The target is the CRISPR-associated ring nuclease Csm6 from Pseudomonadota.

Target sequence: MDIKQKILVAVTGMSPQIVTETLYALHTQHQWLPEEIHVLTTQTGAENIIGSLLGENGFFRRLCAEYALPAIRFDTDCIHVIQGETGEPLADIRSPGENNLAADQIVRFIYDLCADEQTELHVSIAGGRKSMGFYIGYALSLFGRRQDRLSHVLVEEAFEQNREFFYPPKHSTPLNTERFGMRDAAKAQVMLADIPFVRMREGMPKLALADNWNFSRAVALTQQSLSDFSLVVDCSSMSIICSGSKPIKLDVQHFSLYKTMAEFKQEGLACAVGDKQLLERYWKNYCGFKPGWQSHSKQIQEDINKARKEFDKELFLDEKPKMERIFHESKSRIKKKLESHLNDYARYYEIESRGGNSQKQYQLATPKENIQIVGLKKS

Starting minibinder: SRRRRREQQPLIGWFVAFLARHARQAVELADRVSSGREKDEIYDRAFEELNEHIASFKALYRQLFGDS

The two are predicted to dock like this:
């Protein structure tokens, strides 16, 4: 069994009490003590920690002495202040730009600690609404190991906002509470609420991040779609590009069907194989891509338009069985082509069916907002 | 295994980018509200979604690249 260095990481904006409350609860209720305490905070938070916890008579020193704790490293080098663009400490996080900088620094801090396999982290956040607590939870979800824990501290209501309360003393210590009168701080309830999270890293390869990786660069990735299952239908090369893949070329018959299904999806339409709109759209696309048909395209377009105006039962019935065979054969071939290039990702780009056998409708699996049709020739 | 590692890294990198955008959107939404209670609700919901996304991605990854 490996012995790991135990590290408490606290995240706070204004309240230094989270450090001593968490340490108390870890000691008395969880039999877990850190060898080091590190705090992520603002400049104002750092001043509060130094002023109330780290002086000769500071509450951290008093807690350690009163409860006879072994040596715990917690000095000013363990206080990590979020820095601005030029390295200046930030007094508070007030703008979107400052939030981005905080995210980058918090995520990198947790990443570096979790990269050291000889550490075990307990991360405590103040109950609350601060972006810093969210970003550190995000970082733990991505990089946290099986041994790493996340919690927030719960303090009995009478003491929750009492500026004199930092931890339950061993001996009776009456404090005047604003809403509950005199209460004995020695009897105060302080506990940790475990925050469960799914660990990306558990059962997965370790993330191999570039040396210059940070949260902001991850957000600004060059991929165009907010969804990572983007689809580009490139008419100039009769190919499709799935999430930035190599172009997947389709022959005229298969590409014409796929483009037709992409157009229907963009229009918010699903189709049954027997639909007149499917037949008309498919042949219009097919004629546009079939070599040699361009020299007769005017006449072919006139024939299609005439058939639309005169769309009679016999013309539709003659083409419907042919379209059904073309549809199912092309769908099968497209599926095989996608699977050979994308394996199980293929399912996000396939023509899928919904409904029972007698009422099946078809559409692309790709959401309409993720589809781009490009390379169209004017005329 | 080298081929498996190469395939795994692009998919993982893509998903990390997706999660980063999800997280940024949550913070931007929280910044648009003034109520601390509303901010708490936004962050709580975003963290639940983060966990759901990670669980779903791990299931997909195991399906694509798992040993069994």
């Amino acid at each position: 069994m490996d012995i790991k260095q135990k590290i408490l990481v606290a995240v706070t904006g204004m309240s230094p009490q989270i450090v001593t409350e968490t340490l108390y609860a870890l000691h008395t209720q969880h039999q877990w003590l850190p060898e080091e305490i590190h705090v992520l905070t603002t400049q104002t938070g750092a001043e509060n920690i130094i002023g109330s916890l780290l002086g000769e008579n500071g509450f951290f020193r008093r807690l350690c002495a009163e409860y006879a704790l072994p040596a715990i490293r917690f000095d000013t080098d363990c206080i990590h202040v979020i820095q601005g663009e030029t390295g200046e400490p930030l007094a508070d996080i007030r703008s979107p730009g400052e939030n981005n900088l905080a995210a980058d620094q918090i995520v990198r801090f947790i990443y570096d600690l979790c990269a050291d396999e000889q550490t075990e982290l307990h991360v405590s956040i103040a109950g609350g609404r601060k972006s810093m607590g969210f970003y550190i939870g995000y970082a733990l979800s991505l990089f946290g190991r099986r041994q790493d824990r996340l919690s927030h501290v719960l303090v009995e209501e009478a003491f929750e906002q009492n500026r004199e309360f930092f931890y339950p003393p061993k001996h009776s210590t009456p404090l005047n509470t604003e809403r509950f009168g005199m209460r004995d701080a020695a009897k105060a309830q302080v506990m940790l609420a475990d925050i469960p999270f799914v660990r990306m890293r558990e059962g997965m390869p370790k993330l191999a991040l570039a040396d210059n990786w940070n949260f902001s660069r991850a957000v600004a990735l060059t991929q165009q779609s907010l969804s990572d299952f983007s689809l580009v239908v490139d008419c100039s090369s009769m190919s499709i590009i799935c999430s930035g893949s190599k172009p997947i070329k389709l022959d005229v018959q298969h590409f014409s069907l796929y483009k037709t299904m992409a157009e229907f999806k963009q229009e918010g339409l699903a189709c049954a194989v027997g639909d007149k709109q499917l037949l008309e759209r498919y042949w219009k696309n097919y004629c546009g891509f079939k070599p040699g048909w361009q020299s007769h395209s005017k006449q072919i377009q006139e024939d299609i338009n005439k058939a639309r105006k005169e769309f009679d039962k016999e013309l539709f019935l003659d083409e419907k069985p042919k379209m059904e065979r073309i549809f199912h054969e092309s769908k099968s071939r497209i599926k095989k082509k996608l699977e050979s290039h994308l394996n199980d990702y293929a399912r996000y780009y396939e023509i899928e069916s919904r409904g029972g056998n007698s009422q099946k409708q078809y559409q692309l699996a790709t959401p309409k907002e993720n589809i781009q049709i490009v390379g169209l020739k004017k005329s | 295994s080298r081929r498996r590692r190469r395939e795994q890294q692009p998919l993982i990198g893509w998903f990390v980018a997706f999660l980063a955008r999800h997280a940024r959107q949550a913070v931007e939404l929280a910044d648009r509200v003034s109520s601390g209670r509303e901010k708490d609700e936004i962050y709580d919901r975003a963290f639940e979604e983060l966990n759901e996304h990670i669980a779903s991605f791990k299931a997909l990854y195991r399906q694509l690249f798992g040993d069994s």

All structures and binding effects here are predictions from computer models, not measurements.

## Design 1

Binder Phe47, in helix 2, rests against target Phe134, Gly137, Ile195 and Phe197, and binder Tyr61 against target Met204 and Pro205. Do Phe47Trp and Tyr61Phe disrupt the modelled association?

No, they promote it, and this design becomes the reference. The binder shifts, and Trp47 trades target Phe134 for Leu150, while Phe61 keeps the same partners. The larger indole may fill its hydrophobic site better, though neither mutation is tested alone.

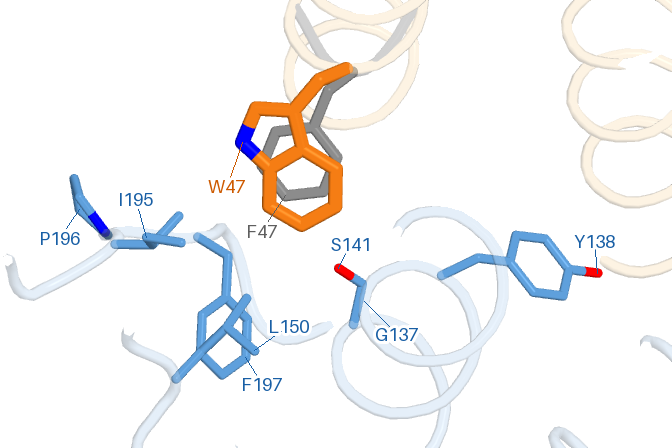
Phe47Trp near target Leu150, Ile195 and Phe197, with the old side chain gray, the new one orange and target residues blue. Only one of the repeated predictions is pictured each time, with dashes for its possible hydrogen bonds; the text counts only contacts that most of the models share.

## Design 2

In helix 1, binder Arg21 meets target Thr222 and Tyr345, while Arg24 lies on target Phe215 and Val219 and hydrogen-bonds to Asn100 and Ser216. Binder Lys39 has no lasting partner. Do Arg21Leu, Arg24His and Lys39Glu bring stronger predicted binding?

Yes, and all three carry forward. Leu21 contacts target Thr222 and Gln223, and His24 stays on Phe215 and Val219 without the hydrogen bonds. Glu39 forms a salt bridge with target Lys130, so better charge matching may contribute.

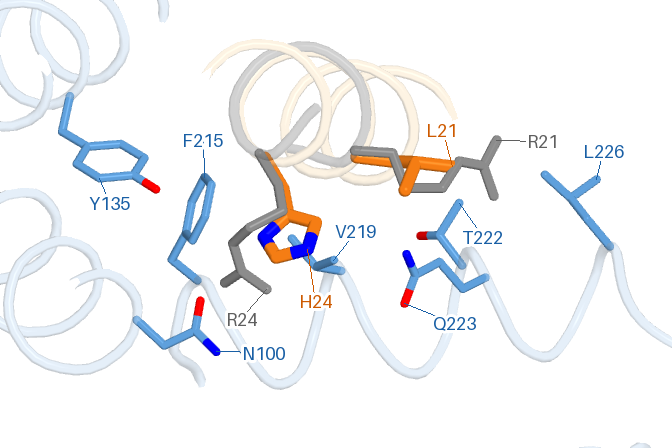
Arg24His and Arg21Leu beside target Phe215, Val219, Thr222 and Gln223.

## Design 3

Binder Ile12 sits against target Met204, Pro205 and Leu207, and binder Ala23 against target Tyr138 and Phe215. Are Ile12Tyr and Ala23Val likely to harm binding?

Yes, predicted binding falls sharply, and the reference stands. Tyr12 adds target Met200, Val23 adds Phe134 and Tyr135, and binder Ala20 loses its backbone hydrogen bond to Tyr138. Extra contacts need not mean a better fit, and the added bulk may be awkward to accommodate.

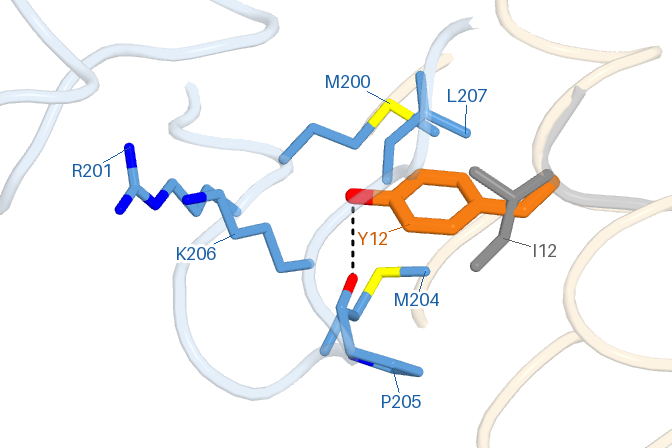
Ile12Tyr near target Met200, Met204, Pro205 and Leu207.

## Design 4

Binder Asp31 hydrogen-bonds to target Asn99, Asn51 to the backbone of target Val198, and Lys58 to that of target Arg199 and Glu202. Do Asp31Met, Asn51Gln and Lys58Leu, together with Ala23Val again, cost any predicted binding?

No, binding gains, giving a new reference. Met31 lies on target Ser95 and Pro96, and Leu58 on Met200, Gly203 and Met204, both plausible homes for nonpolar chains. The longer Gln51 keeps the Val198 bond, adds one to target Ser141 and touches Phe197. Val23 makes the same contacts as in design 3, and Ala20 again loses its bond, which suggests Tyr12 was the trouble there.

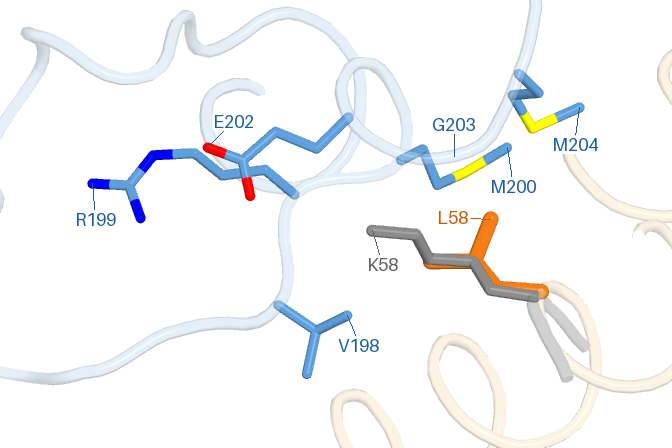
Lys58Leu beside target Met200, Gly203 and Met204.

## Design 5

Binder Leu19 contacts target Tyr138, Ala20 contacts target Phe215, and Leu60 grazes target Asp344. Do Leu19Ile, Ala20Val, Gln51Leu and Leu60Arg disrupt the predicted association?

Yes, severely, and they are dropped. No reliable bound arrangement emerges, so new contacts are unknown. Leucine cannot make Gln51's side-chain hydrogen bonds, and β-branched residues at 19 and 20 may fit poorly against the target's rings.

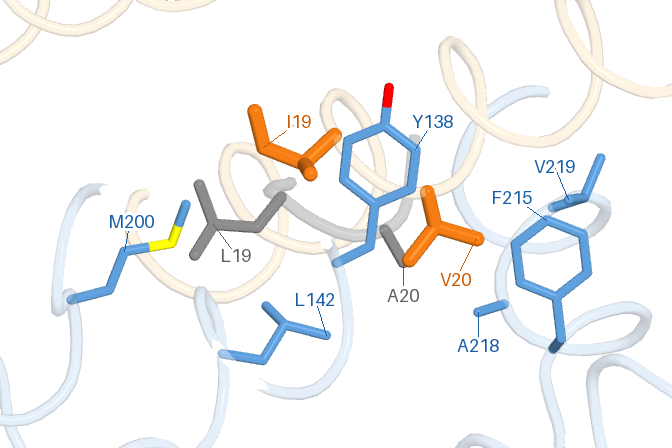
Ala20Val and Leu19Ile near target Tyr138 and Phe215.

## Design 6

Binder Pro10 and Glu28 have no steady partners, Phe18 brushes target Thr222 and Arg347, and Leu60 is still near target Asp344. Are Pro10Glu, Phe18Arg, Glu28Met and Leu60Tyr predicted to bind more strongly than the reference?

Yes, and this design takes its place. Arg18 lies against target Leu226 and Met28 against Pro96, while Glu10 and Tyr60 make no consistent contact. Extra packing at the rim may help, as may removing a proline from helix 1.

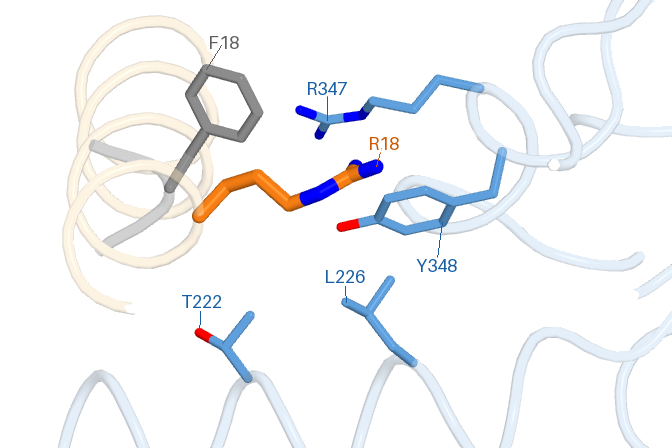
Phe18Arg near target Thr222, Leu226 and Arg347.

## Design 7

Binder Gln9 hydrogen-bonds to the backbone of target Lys206, and its neighbor Glu10 is free. Are Gln9His and Glu10Asp likely to be harmful?

No, they are predicted to be about neutral, and the reference is kept. His9 only skims target Leu207 and Ala208, and Asp10 finds no partner. The lost hydrogen bond seems dispensable.

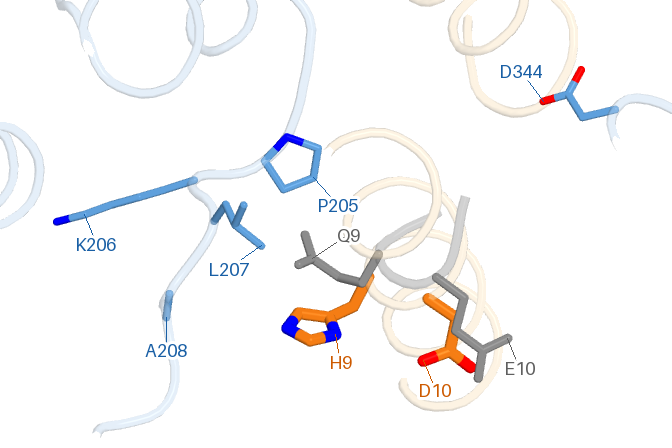
Gln9His and Glu10Asp near target Lys206, Leu207 and Ala208.

## Design 8

Binder Tyr43 covers target Lys130, Ser131 and Phe134 and hydrogen-bonds to the Ser131 backbone. Binder Phe61 rests on target Met204 and Pro205. Do Tyr43Lys and Phe61Tyr cost anything in modelled binding?

Yes, a great deal, and both are discarded. The binder has no dependable placement. Since the starting design accommodates Tyr61, Lys43 is the likelier cause: it removes a ring and brings positive charge near target Lys130.

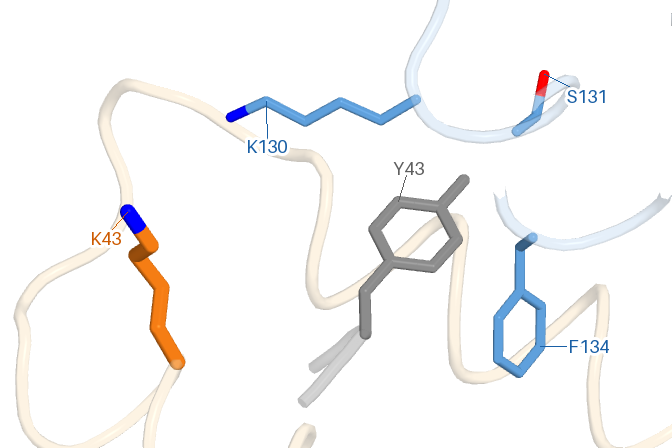
Tyr43Lys beside target Lys130, Ser131 and Phe134.

## Design 9

Binder Ala17 lightly touches target Ala218 and Thr222, Ala26 meets target Phe134, and Val27 meets target Asn99, Ser131 and Tyr135. Do Ala17Leu, Ala26Ser and Val27Leu, with Gln9Lys, disrupt the computed association?

Yes, badly, so the reference remains. The complex is too uncertain to read contacts from. The leucines may crowd the target, and serine may suit Phe134 less than alanine does. Design 7 makes the loss of Gln9 a weaker suspect.

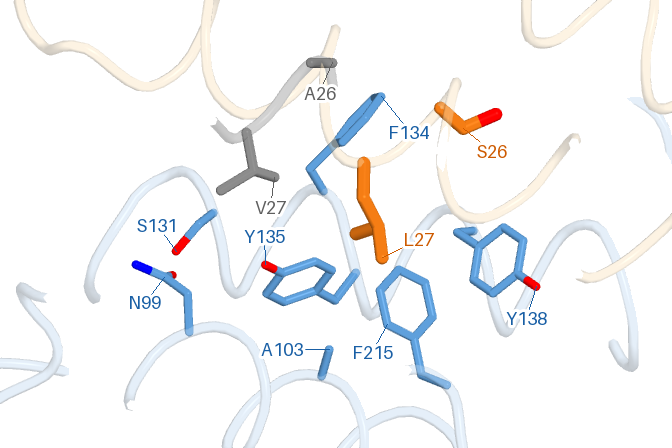
Val27Leu and Ala26Ser near target Asn99, Ser131, Phe134 and Tyr135.

## Design 10

Binder Arg18 leans on target Leu226, and binder Ala26 on target Phe134. Do Arg18Pro and Ala26Leu strengthen predicted binding?

No, it weakens greatly, and neither is retained. No trustworthy complex forms in the model. Proline lacks the backbone NH that a helix needs and may kink helix 1, while leucine may be too large beside Phe134.

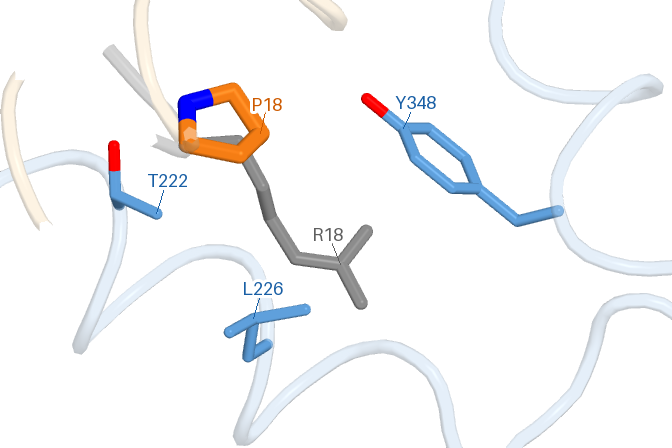
Arg18Pro near target Thr222, Leu226 and Tyr348.

## Design 11

Binder Trp47 now touches target Phe134, Gly137, Leu150, Ile195 and Phe197, whereas Ala17 only grazes the target, as does Ala55 at target Val198. Are Ala17Phe, Trp47Phe and Ala55Ile likely to hurt binding?

Yes, predicted binding is plainly weaker, and the reference holds. Phe17 reaches target Trp213, Ala218 and Leu221, and Ile55 settles on Val198. However, Phe47 misses target Leu150 and Phe197, and binder Tyr43 loses its hydrogen bond. Together with design 1, this suggests that tryptophan suits position 47, without isolating it.

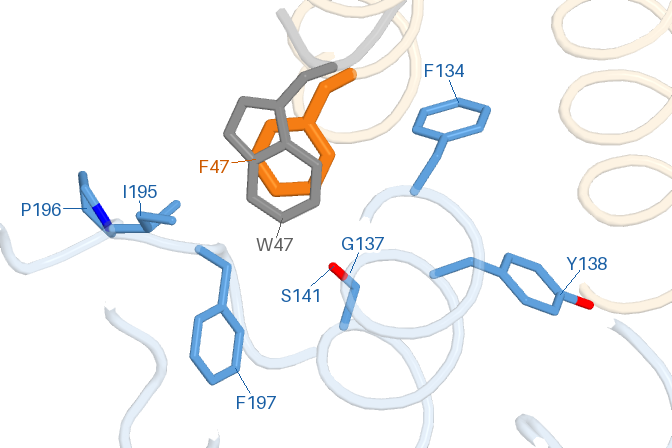
Trp47Phe among target Phe134, Gly137, Ile195 and Phe197.

## Design 12

Binder Trp14 has no stable contact, Ala20 abuts target Phe215, Gln51 links target Ser141 and Val198, and Leu58 lies between target Met200 and Met204. Is there a predicted cost to Trp14Ala, Ala20Phe, Gln51Trp and Leu58Asn?

Yes, a large one, and all are set aside. The binder's position cannot be resolved. Rings at 20 and 51 may not fit, and asparagine gives up nonpolar packing. Design 5 changes 20 and 51 too, with a similar result.

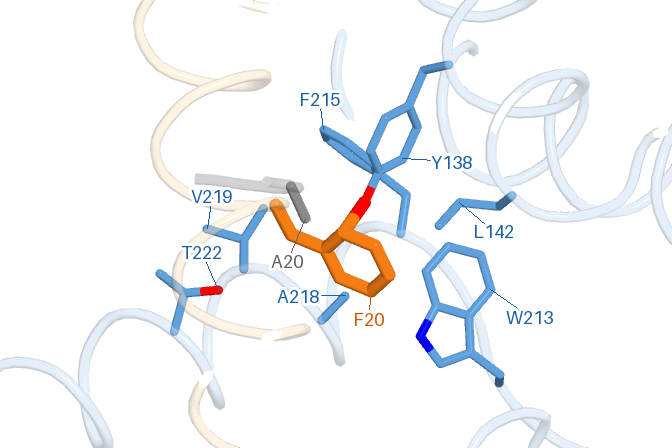
Ala20Phe near target Tyr138, Phe215, Ala218 and Val219.

## Design 13

Binder Asp40 forms a salt bridge with target Lys130, Tyr43 bonds to target Ser131, Gln51 bonds to target Ser141 and Val198, and Glu10 has no partner. Do Glu10Ala, Asp40Thr, Tyr43Phe and Gln51Asp disrupt the modelled association?

Yes, heavily, and the reference is unchanged. Thr40 loses the salt bridge, and Phe43, lacking the hydroxyl, keeps only target Phe134. The shorter Asp51 holds Val198 but loses Ser141 and Phe197, and Ala10 touches nothing steadily. The combined loss of polar links probably explains the drop.

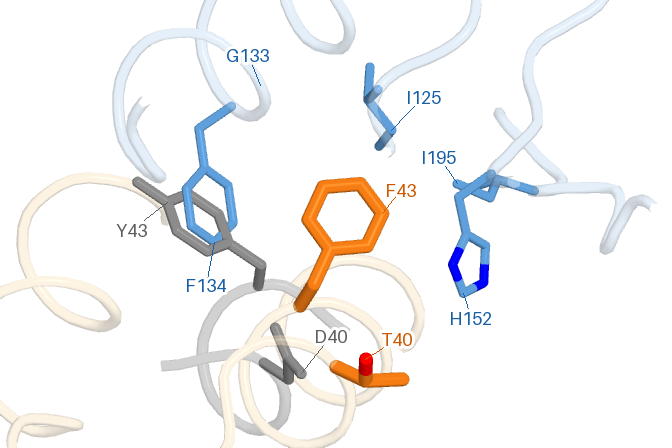
Tyr43Phe and Asp40Thr, with target Gly133, Phe134 and Ile195 drawn.

## What the predictions favor

Design 6 is the best overall, carrying the mutations of designs 1, 2, 4 and 6. It is predicted to bind far better than the start, with a confidently modelled interface.

Final sequence: SRRRRREQQELIGWFVARLALHVHQAVMLAMRVSSGREEDEIYDRAWEELQEHIASFLAYFRQLFGDS

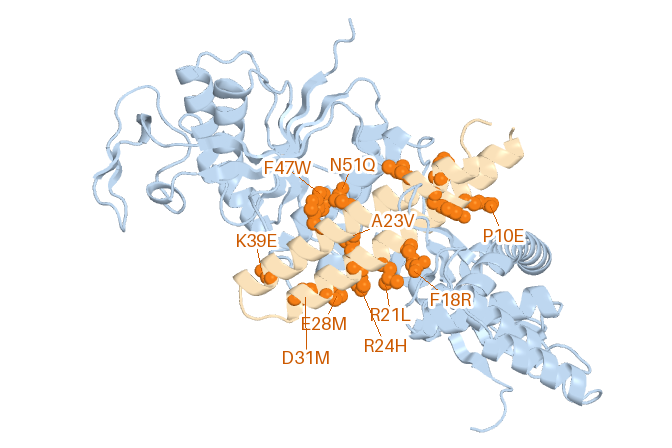
The final complex, with the target pale blue, the binder pale orange and side chains that differ from the start as orange spheres.

Because mutations come in groups, preferences at single positions are inferences. On helix 1, the predictions favor small nonpolar residues, Ala20, Val23, Ala26 and Val27, against the target's aromatic surface of Phe134, Tyr135, Tyr138 and Phe215. Binder Ile12, Leu58 and Phe61 supply hydrophobic packing around target Met204, and Met28 and Met31 cover target Pro96.

On helix 2, they favor Trp47 reaching target Leu150 and Phe197, Gln51 bonding to target Ser141 and Val198, Tyr43 with both ring and hydroxyl, and acidic residues at 39 and 40 near target Lys130. Binder positions 9 and 10 appear more forgiving. The predictions argue against extra bulk at 12, 20 or 26, proline within helix 1, positive charge at 43, and stripping the polar links at 40, 43 and 51.